Binding DNA-binding protein HU-alpha: questions and answers on a designed minibinder

Target, DNA-binding protein HU-alpha from Pseudomonas: MNKKQLINDIAKRAEMTRVEAGFVLNEFLDAVASALIAGERISLVGFGQFTVNHVPKRQGRNPQTGKKITIAARNKPVFKPGKKLKEAVR
Starting binder, the first parent: SPRENARTAFQLLKILWSPSSKEEVEAKEDEFISVAKGAGDRALLIAGRIMFLLLGPEAAEAKEKYDKAVEEEGPEAAARILLEAVKEHQ

Folding the sequences together gives this model.
């Protein structure tokens, strides 16, 4: 299922136009991205949570030289499914 | 415009989808009603149709009352119906 097919499905389920469903989906995607960039989270009742995990600084190796290097800390966007979603896909 | 309606609908949704208790929903009531009063009927309908999909089929009676209230009673009456449905979901 691609984005266009998802928009069509939302429009049908929510009894709205495809144009409206497209704009709502885009607003949602923009809100998720903006929240995660700001270090915030989005919790969706009955579904799950979009959040950012902090991955701390650690040691690794340069794959070309084999020398020890420091891998910088970074933030990783993640989705944490809620109980209802986990049970539904089991 | 469809874009403006979708944006306003999304502002309404953002207020109601993260609370995890009746008390958290109640804390958001004034903000939600304030935004709802500035929304047009179509934005209110879009927000409700998405929120009632998230709440599930148990909320079907409330969805019907909500749609009528948007058309016949006005934004504050409609907003109070949606707030109550979200609280009952908790």
């Amino acid at each position: 299922m691609n984005k266009k097919q998802l928009i069509n499905d939302i429009a049908k389920r929510a009894e709205m136009t495809r144009v409206e469903a497209g704009f709502v989906l885009n607003e949602f995607l923009d809100a998720v991205a903006s929240a995660l960039i700001a270090g915030e989270r989005i919790s969706l009742v009955g579904f799950g949570q979009f959040t950012v995990n902090h991955v701390p600084k650690r040691q690794g190796r340069n794959p070309q030289t084999g020398k020890k290097i420091t891998i910088a800390a970074r933030n990783k966007p993640v989705f944490k499914p809620g109980k209802k979603l986990k049970e539904a896909v089991r | 415009s469809p874009r403006e309606n979708a944006r306003t609908a999304f502002q309404l949704l953002k207020i109601l989808w993260s609370p995890s208790s009746k008390e958290e929903v109640e804390a958001k009531e004034d903000e939600f009603i304030s935004v709802a009063k500035g929304a047009g009927d179509r934005a209110l309908l879009i927000a409700g149709r998405i929120m009632f999909l998230l709440l599930g089929p148990e909320a079907a009676e409330a969805k019907e009352k909500y749609d009528k209230a948007v058309e016949e009673e006005g934004p504050e009456a409609a907003a109070r119906i949606l707030l109550e449905a979200v609280k009952e979901h908790q």

Structures and effects alike are computed, not measured: each effect reported here rests on how favorably a structure prediction model rates the interface.

Q: P2, at the start of the binder's helix 1, packs against target V19 and F23, while R42 on helix 3 forms a salt bridge with target E20. My colleague thinks that the P2N, R42A mutant binds the target more poorly than the parent, which here is the starting design. Is that true?

A: Yes, your colleague is right, and the predicted drop is large. The model no longer places either new residue reliably against the target, so there are no new contacts to read. A likely reason is that A42 has no charge to offer E20, but P2N changes too, and the two effects can't be separated. The parent stays as it was.

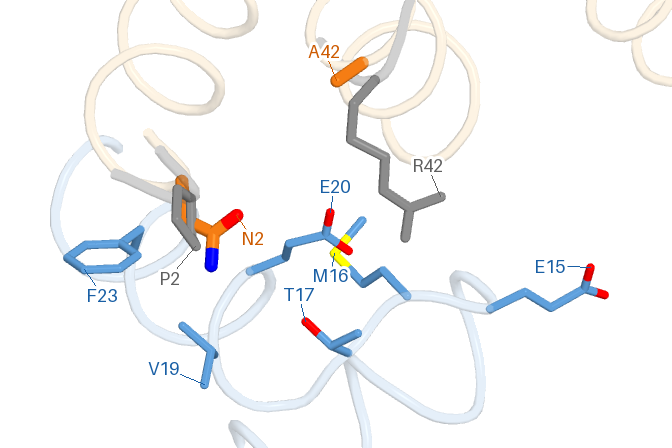
Close-up of P2N and R42A, with the old side chains gray, the new ones orange and target residues E15, M16, T17, V19, E20 and F23 blue. In every panel, a dashed line is a polar contact in that particular model; the text goes by what most predictions agree on, which may be fewer bonds.

Q: R42 again pairs with target E20, and K63 on helix 4 only grazes target E15. Could you check whether R42M together with K63L gives the target a stronger partner than the parent?

A: No, a much weaker one is predicted. Neither M42 nor L63 gets a dependable position at the interface. Both mutations remove a positive charge near an acidic target residue, which probably hurts, though the shares of the two are unknown. The parent is kept.

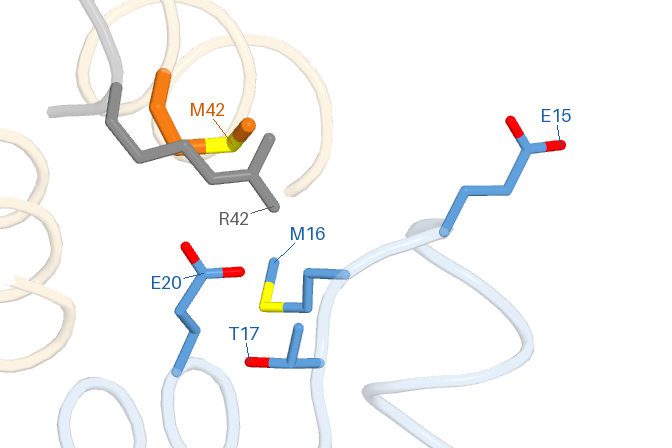
Close-up of R42M, with target residues E15, M16, T17 and E20.

Q: P2 packs on target V19 and F23, and I50 on helix 3 packs on target M16 and V24. If P2V and I50L were the only differences from the parent, would binding remain the same?

A: Yes, it is predicted to remain about the same. V2 still covers V19 and F23 and also reaches E20, while L50 keeps both M16 and V24. Each mutation trades one greasy side chain for another, which plausibly explains the small effect. With no gain, the parent is not replaced.

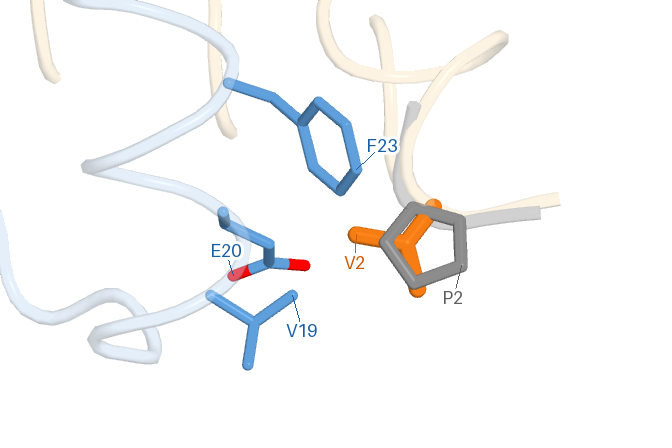
Close-up of P2V, with target residues V19, E20 and F23.

Q: A6 on helix 1 is a small residue packed against target F23 and V24, and R42 holds its salt bridge with target E20. Does the A6T, R42Y mutant lose or gain affinity relative to the parent?

A: It loses affinity, by a wide margin in the prediction. The model is unsure where both T6 and Y42 sit, so no contacts can be compared. Y42 is large and can be polar, but it lacks the positive charge that suits E20, a probable part of the problem. What A6T adds to the loss is not known. The parent carries on.

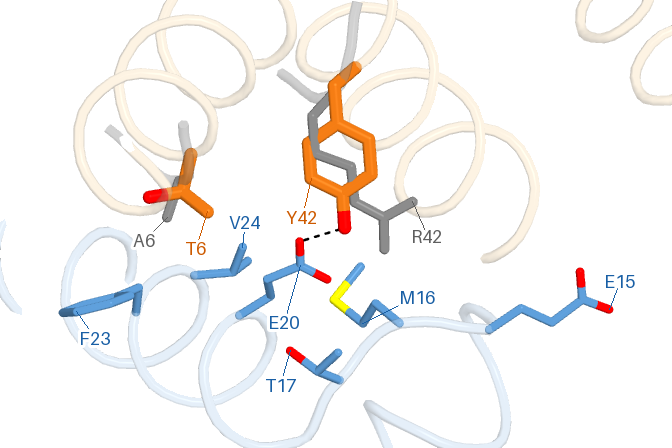
Close-up of A6T and R42Y, with target residues E15, M16, T17, E20, F23 and V24.

Q: R7 on helix 1 packs on target E27 and forms a salt bridge with it. R49 on helix 3 packs on target A14 and E15, and its side chain hydrogen-bonds to the backbone of E15. Explain what R7L and R49E together do to binding.

A: They impair it severely, according to the prediction, and neither L7 nor E49 is placed with any confidence. The charges offer a likely reason: L7 cannot pair with E27, and E49 brings a negative charge close to the negative E15. Which mutation costs more is not shown. The parent is unchanged.

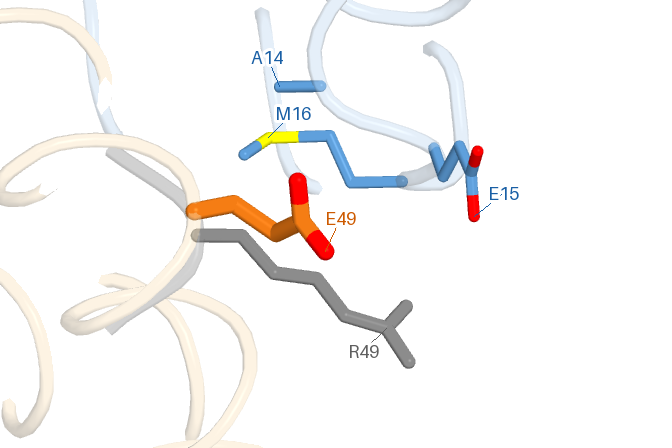
Close-up of R49E, with target residues A14, E15 and M16.

Q: F10, in the middle of helix 1, packs on target E27, F28 and A31. S18, near the end of that helix, just brushes target S43. Is my colleague right that the F10H, S18N mutant binds more poorly than the parent?

A: Yes, much more poorly by prediction. The positions of H10 and N18 are both uncertain. Histidine is more polar than phenylalanine, so it is probably a poorer match for F28 and A31, though S18N may contribute as well. The parent remains in place.

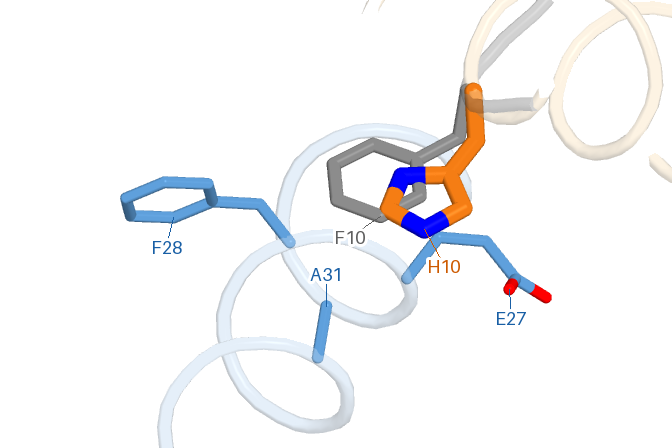
Close-up of F10H, with target residues E27, F28 and A31.

Q: L53 on helix 3 packs on target R13 and A14. Does L53F, on its own, give the target a stronger partner than the parent?

A: No, a weaker one is predicted, and the loss is plain. F53 makes no lasting contact with the target, and I50, also on helix 3, loses its packing on target M16. The bulkier aromatic ring probably does not fit where leucine did. The parent keeps L53.

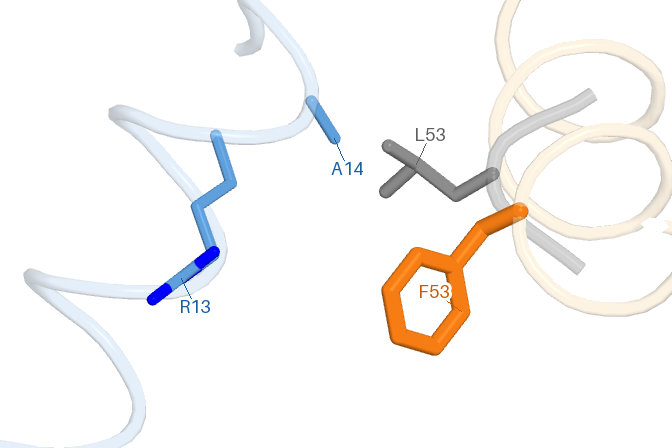
Close-up of L53F, with target residues R13 and A14.

Q: F10 packs on target E27, F28 and A31, while P19, in the loop after helix 1, has no lasting contact with the target. If F10M and P19V were the only differences from the parent, would binding remain the same?

A: No, it is predicted to increase. M10 touches the same three target residues as F10 did, and the binder's V19 lightly meets target S43. Nearby, K14 now packs on target A31, and the backbone hydrogen bond made by W17 moves from target V45 to S43. Methionine's flexible side chain may settle more easily here, but this pair alone cannot say which mutation helps. Both are carried forward in a new parent.

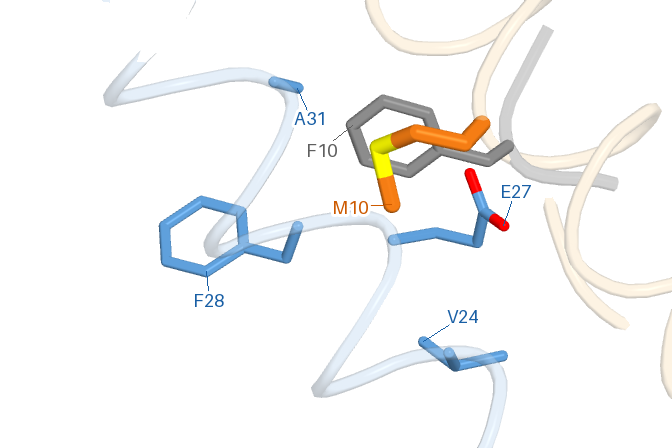
Close-up of F10M, with target residues V24, E27, F28 and A31.

Q: In this new parent, W17 near the end of helix 1 packs on target F28, I42 and L44, and its backbone hydrogen-bonds with S43. Does the W17F mutant lose or gain affinity?

A: It is predicted to gain affinity. F17 keeps every one of those contacts, including the backbone hydrogen bond, so the contacts do not explain the gain. One possibility is that the smaller ring fits with less strain. W17F joins the parent.

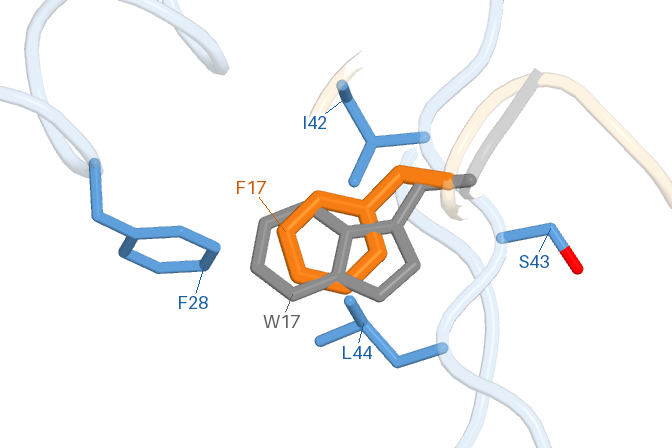
Close-up of W17F, with target residues F28, I42, S43 and L44.

Q: M10 packs on target E27, F28 and A31. Explain what the single mutation M10F, which restores the original residue, does to binding.

A: It impairs binding badly in the prediction. F10 still touches the same three target residues, but K14 loses its packing on A31 and L54 on helix 3 loses its packing on L44. The more rigid ring may disturb its surroundings. Because this mutation stands alone, it shows that M10 itself matters in this parent, which keeps it.

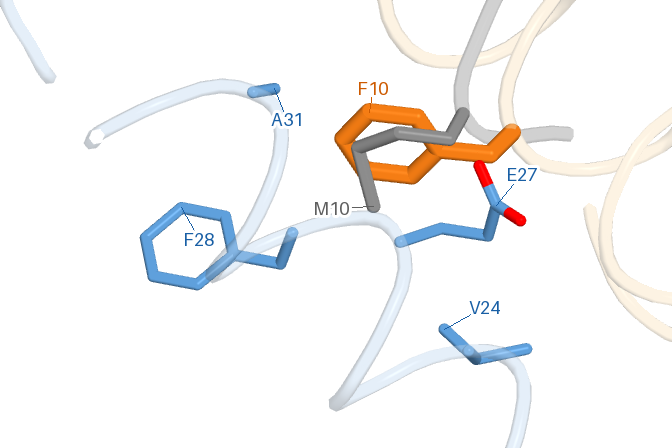
Close-up of M10F, with target residues V24, E27, F28 and A31.

Q: L53 now packs on target R13 only. My colleague expects the L53Y mutant to bind more poorly than the parent. Is that so?

A: Yes, and the predicted loss is large. Y53 has no lasting contact with the target, and a new contact between H89, near the binder's end, and target V45 does not make up for it. Tyrosine is bulkier and more polar than leucine, which probably suits this spot badly. The parent stays.

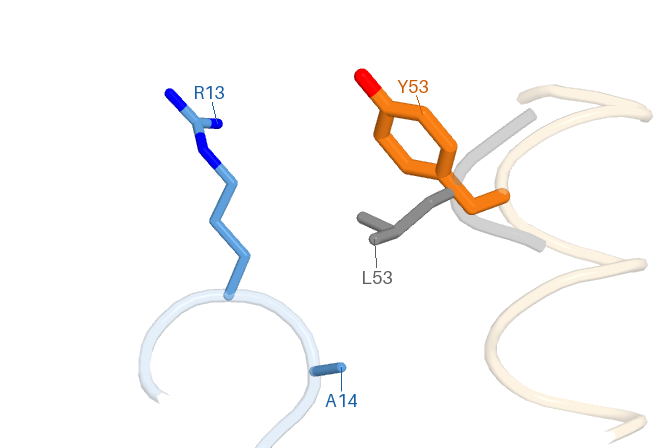
Close-up of L53Y, with target residues R13 and A14.

Q: V35 on helix 2 has no lasting contact with the target, and L54 on helix 3 packs on target L44. Does V35K with L54I give the target a stronger partner than the parent?

A: Yes, a stronger partner is predicted. Yet K35 still makes no lasting contact, and I54 packs on L44 just as L54 did, so the contacts leave the gain unexplained. Leucine and isoleucine differ only in shape, and a slightly better fit is possible, but neither mutation can claim the credit. Both enter the parent.

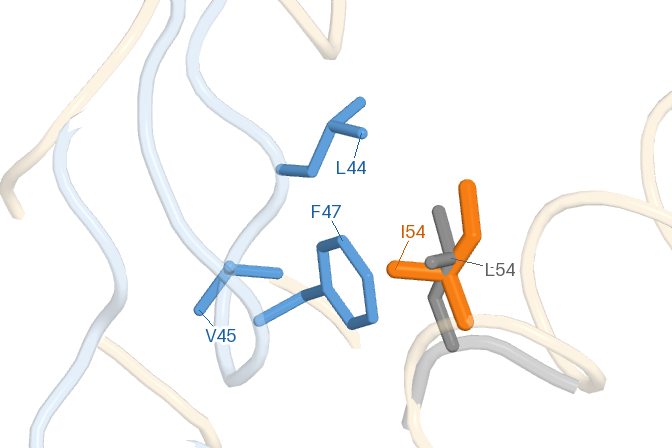
Close-up of L54I, with target residues L44, V45 and F47.

Q: L55 on helix 3 lightly touches target V45 and K84, and K63 on helix 4 now forms a salt bridge with target E15. If L55Q and K63Y were the only differences from the parent, would binding remain the same?

A: No, it is predicted to decrease sharply. Q55 keeps only a light touch on K84, and Y63 has no lasting contact. Losing the positive charge opposite E15 is a likely factor, with L55Q a possible second one. The parent is retained.

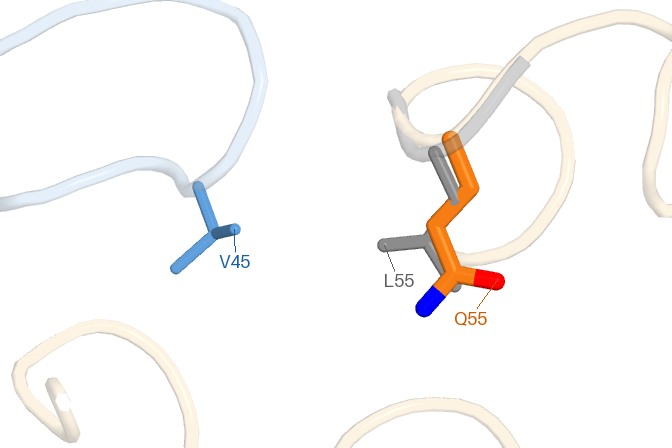
Close-up of L55Q, with target residue V45.

Q: F17 packs on target F28, I42 and L44 and makes its backbone hydrogen bond with S43. E58, in a loop, forms a salt bridge with target K84. Does the F17N, E58D mutant lose or gain affinity?

A: It loses a great deal of affinity, by prediction. Neither N17 nor D58 holds a lasting contact. M10 and K14 both lose their packing on A31, and I54 loses L44. Small, polar asparagine probably cannot replace an aromatic ring among greasy target residues, though the lost E58 salt bridge may also count. The parent is unaltered.

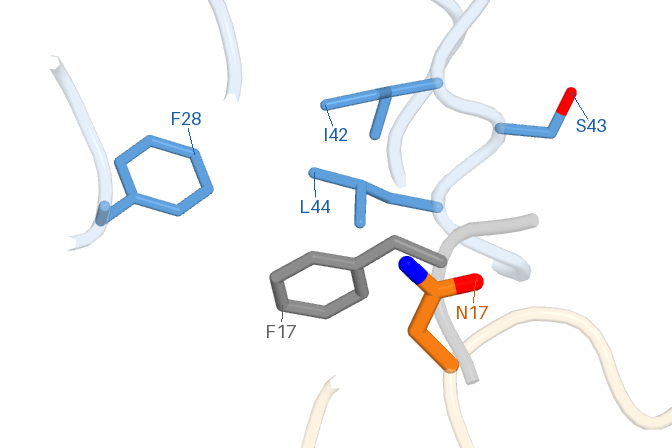
Close-up of F17N, with target residues F28, I42, S43 and L44.

Q: L53 packs on target R13, and Q90, the binder's last residue, brushes target V45. Explain what L53F and Q90W together do to binding.

A: They impair it strongly, the model predicts, even though some contacts grow. F53 still packs on R13, and both W90 and H89 now pack on V45, while I50 loses M16. The contacts do not fully account for so large a loss. The added bulk of F53 may again be unwelcome, but Q90W cannot be ruled out. The parent remains.

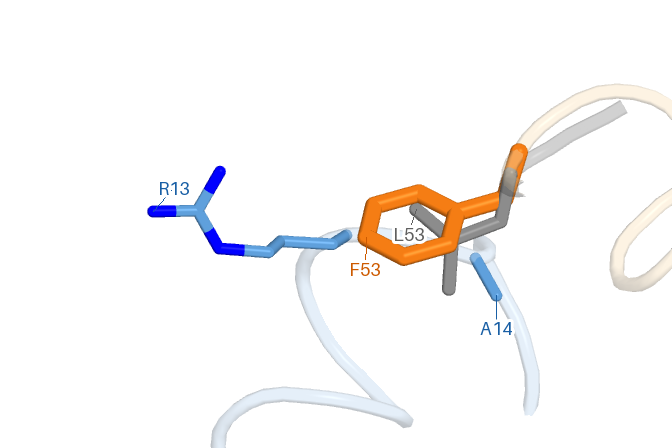
Close-up of L53F, with target residues R13 and A14.

Q: R3, early in helix 1, packs on target F23, and Q11 on the same helix has no lasting contact with the target. Is it true, as my colleague thinks, that R3A with Q11E binds more poorly than the parent?

A: No, binding is predicted to be comparable. A3 still packs on F23, and E11 touches nothing lastingly. The long, charged side chain of R3 is probably not essential against F23. With no improvement, the parent is kept.

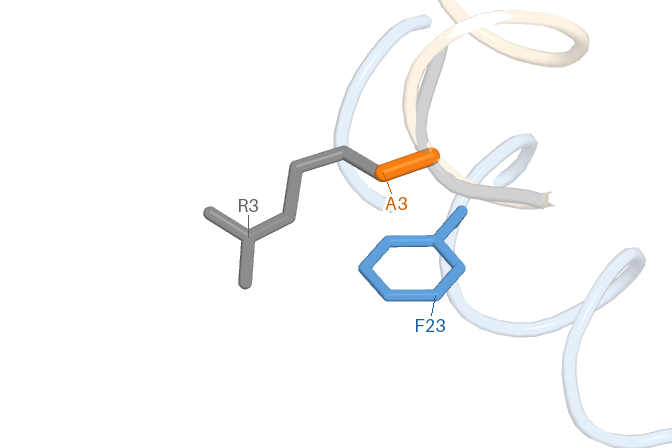
Close-up of R3A, with target residue F23.

Q: L16, late in helix 1, grazes target S43, and R42 keeps its salt bridge with target E20. Does the L16Y, R42Q mutant make a stronger partner than the parent?

A: No, a far weaker one is expected. Y16 still only grazes S43, and Q42 forms a hydrogen bond to E20. Elsewhere, M10 loses A31 and F17 loses F28. A neutral glutamine probably holds the negative E20 less well than arginine does, but L16Y may share the blame. The parent does not change.

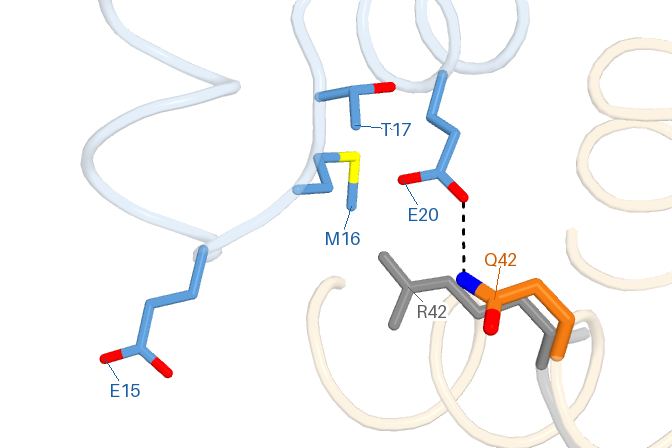
Close-up of R42Q, with target residues E15, M16, T17 and E20.

Q: R42 pairs with target E20, and V86 on helix 5 lightly touches target V45. If R42A and V86A were the only differences from the parent, would binding remain the same?

A: No, it is predicted to decrease, clearly though not drastically. A42 has no lasting contact, while A86 still touches V45 lightly and H89 now packs there. P2 loses V19, I46 loses E20 and I50 loses M16. The missing charge opposite E20 is the likelier cause, but the pair does not prove it. The parent holds.

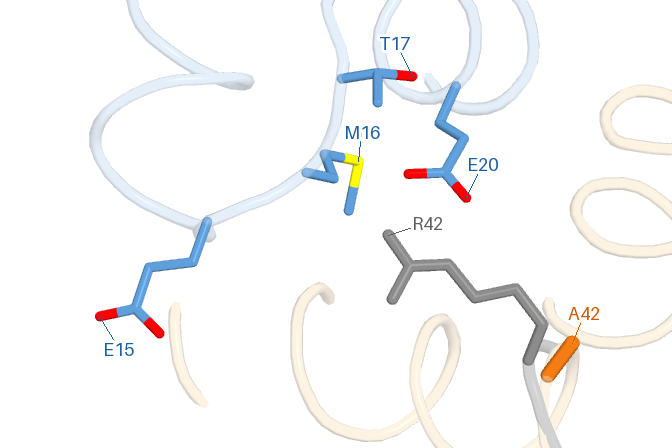
Close-up of R42A, with target residues E15, M16, T17 and E20.

Q: M10 packs on target E27, F28 and A31, and R42 forms its salt bridge with target E20. Does the M10Y, R42L mutant lose or gain affinity?

A: It loses affinity heavily in the prediction, and neither Y10 nor L42 can be placed with confidence. L42 has no charge for E20, and that probably contributes, as may the bulky ring at position 10. The parent stands.

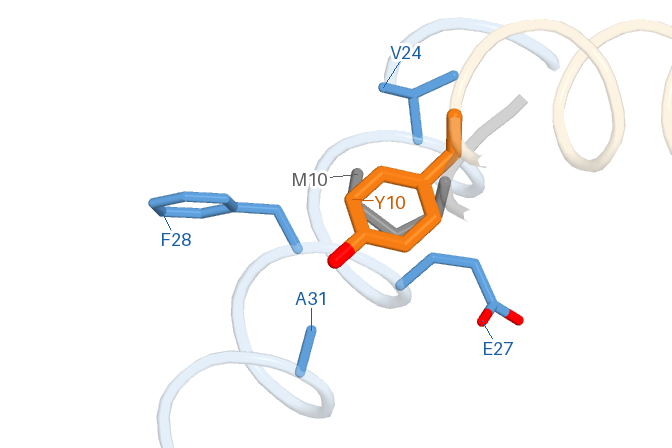
Close-up of M10Y and R42L's partner position 10, with target residues V24, E27, F28 and A31.

The best design overall is therefore the parent carrying F10M, P19V, W17F, V35K and L54I, predicted to bind far better than the starting design.

Final binder: SPRENARTAMQLLKILFSVSSKEEVEAKEDEFISKAKGAGDRALLIAGRIMFLILGPEAAEAKEKYDKAVEEEGPEAAARILLEAVKEHQ

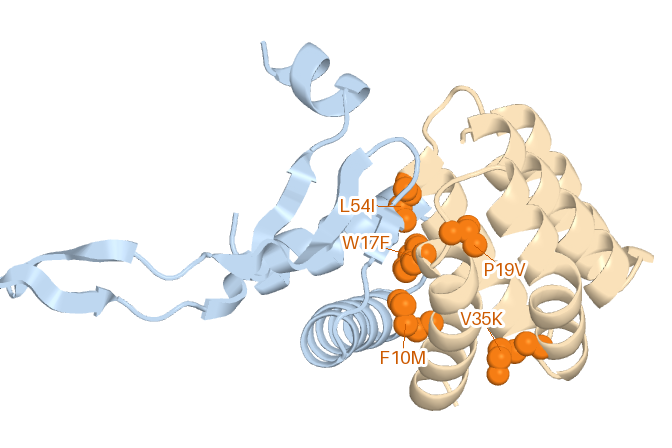
The whole final complex, with the target pale blue, the binder pale orange and the side chains that differ from the start shown as orange spheres.

What does this target want from a binder? The predictions favor a greasy stripe along helix 1, flanked by well-placed charges. At position 10, facing E27, F28 and A31, methionine is preferred; going back to phenylalanine alone is costly, and histidine and tyrosine fail in company with other mutations. At position 17, against F28, I42 and L44, phenylalanine beats tryptophan, and asparagine fares badly in a pair. Position 2 accepts proline or valine against V19 and F23, and position 3 needs no charge.

On helix 3, keep leucine at position 53, since phenylalanine and tyrosine each weaken the predicted binding on their own. Position 50 takes isoleucine or leucine against M16 and V24, and isoleucine at 54 serves well against L44.

The target's acidic residues call for positive partners: R7 for E27, R42 for E20, and R49 and K63 for E15. Every replacement tried at these four positions comes with a predicted loss, but always alongside another mutation, so the advice is strong for R42, which fails with many partners, and more tentative for the rest. E58 opposite the positive K84 is also worth keeping, with the same doubt. Avoid bulky rings at 53, polar residues in the greasy stripe, and neutral or negative side chains facing E15, E20 and E27.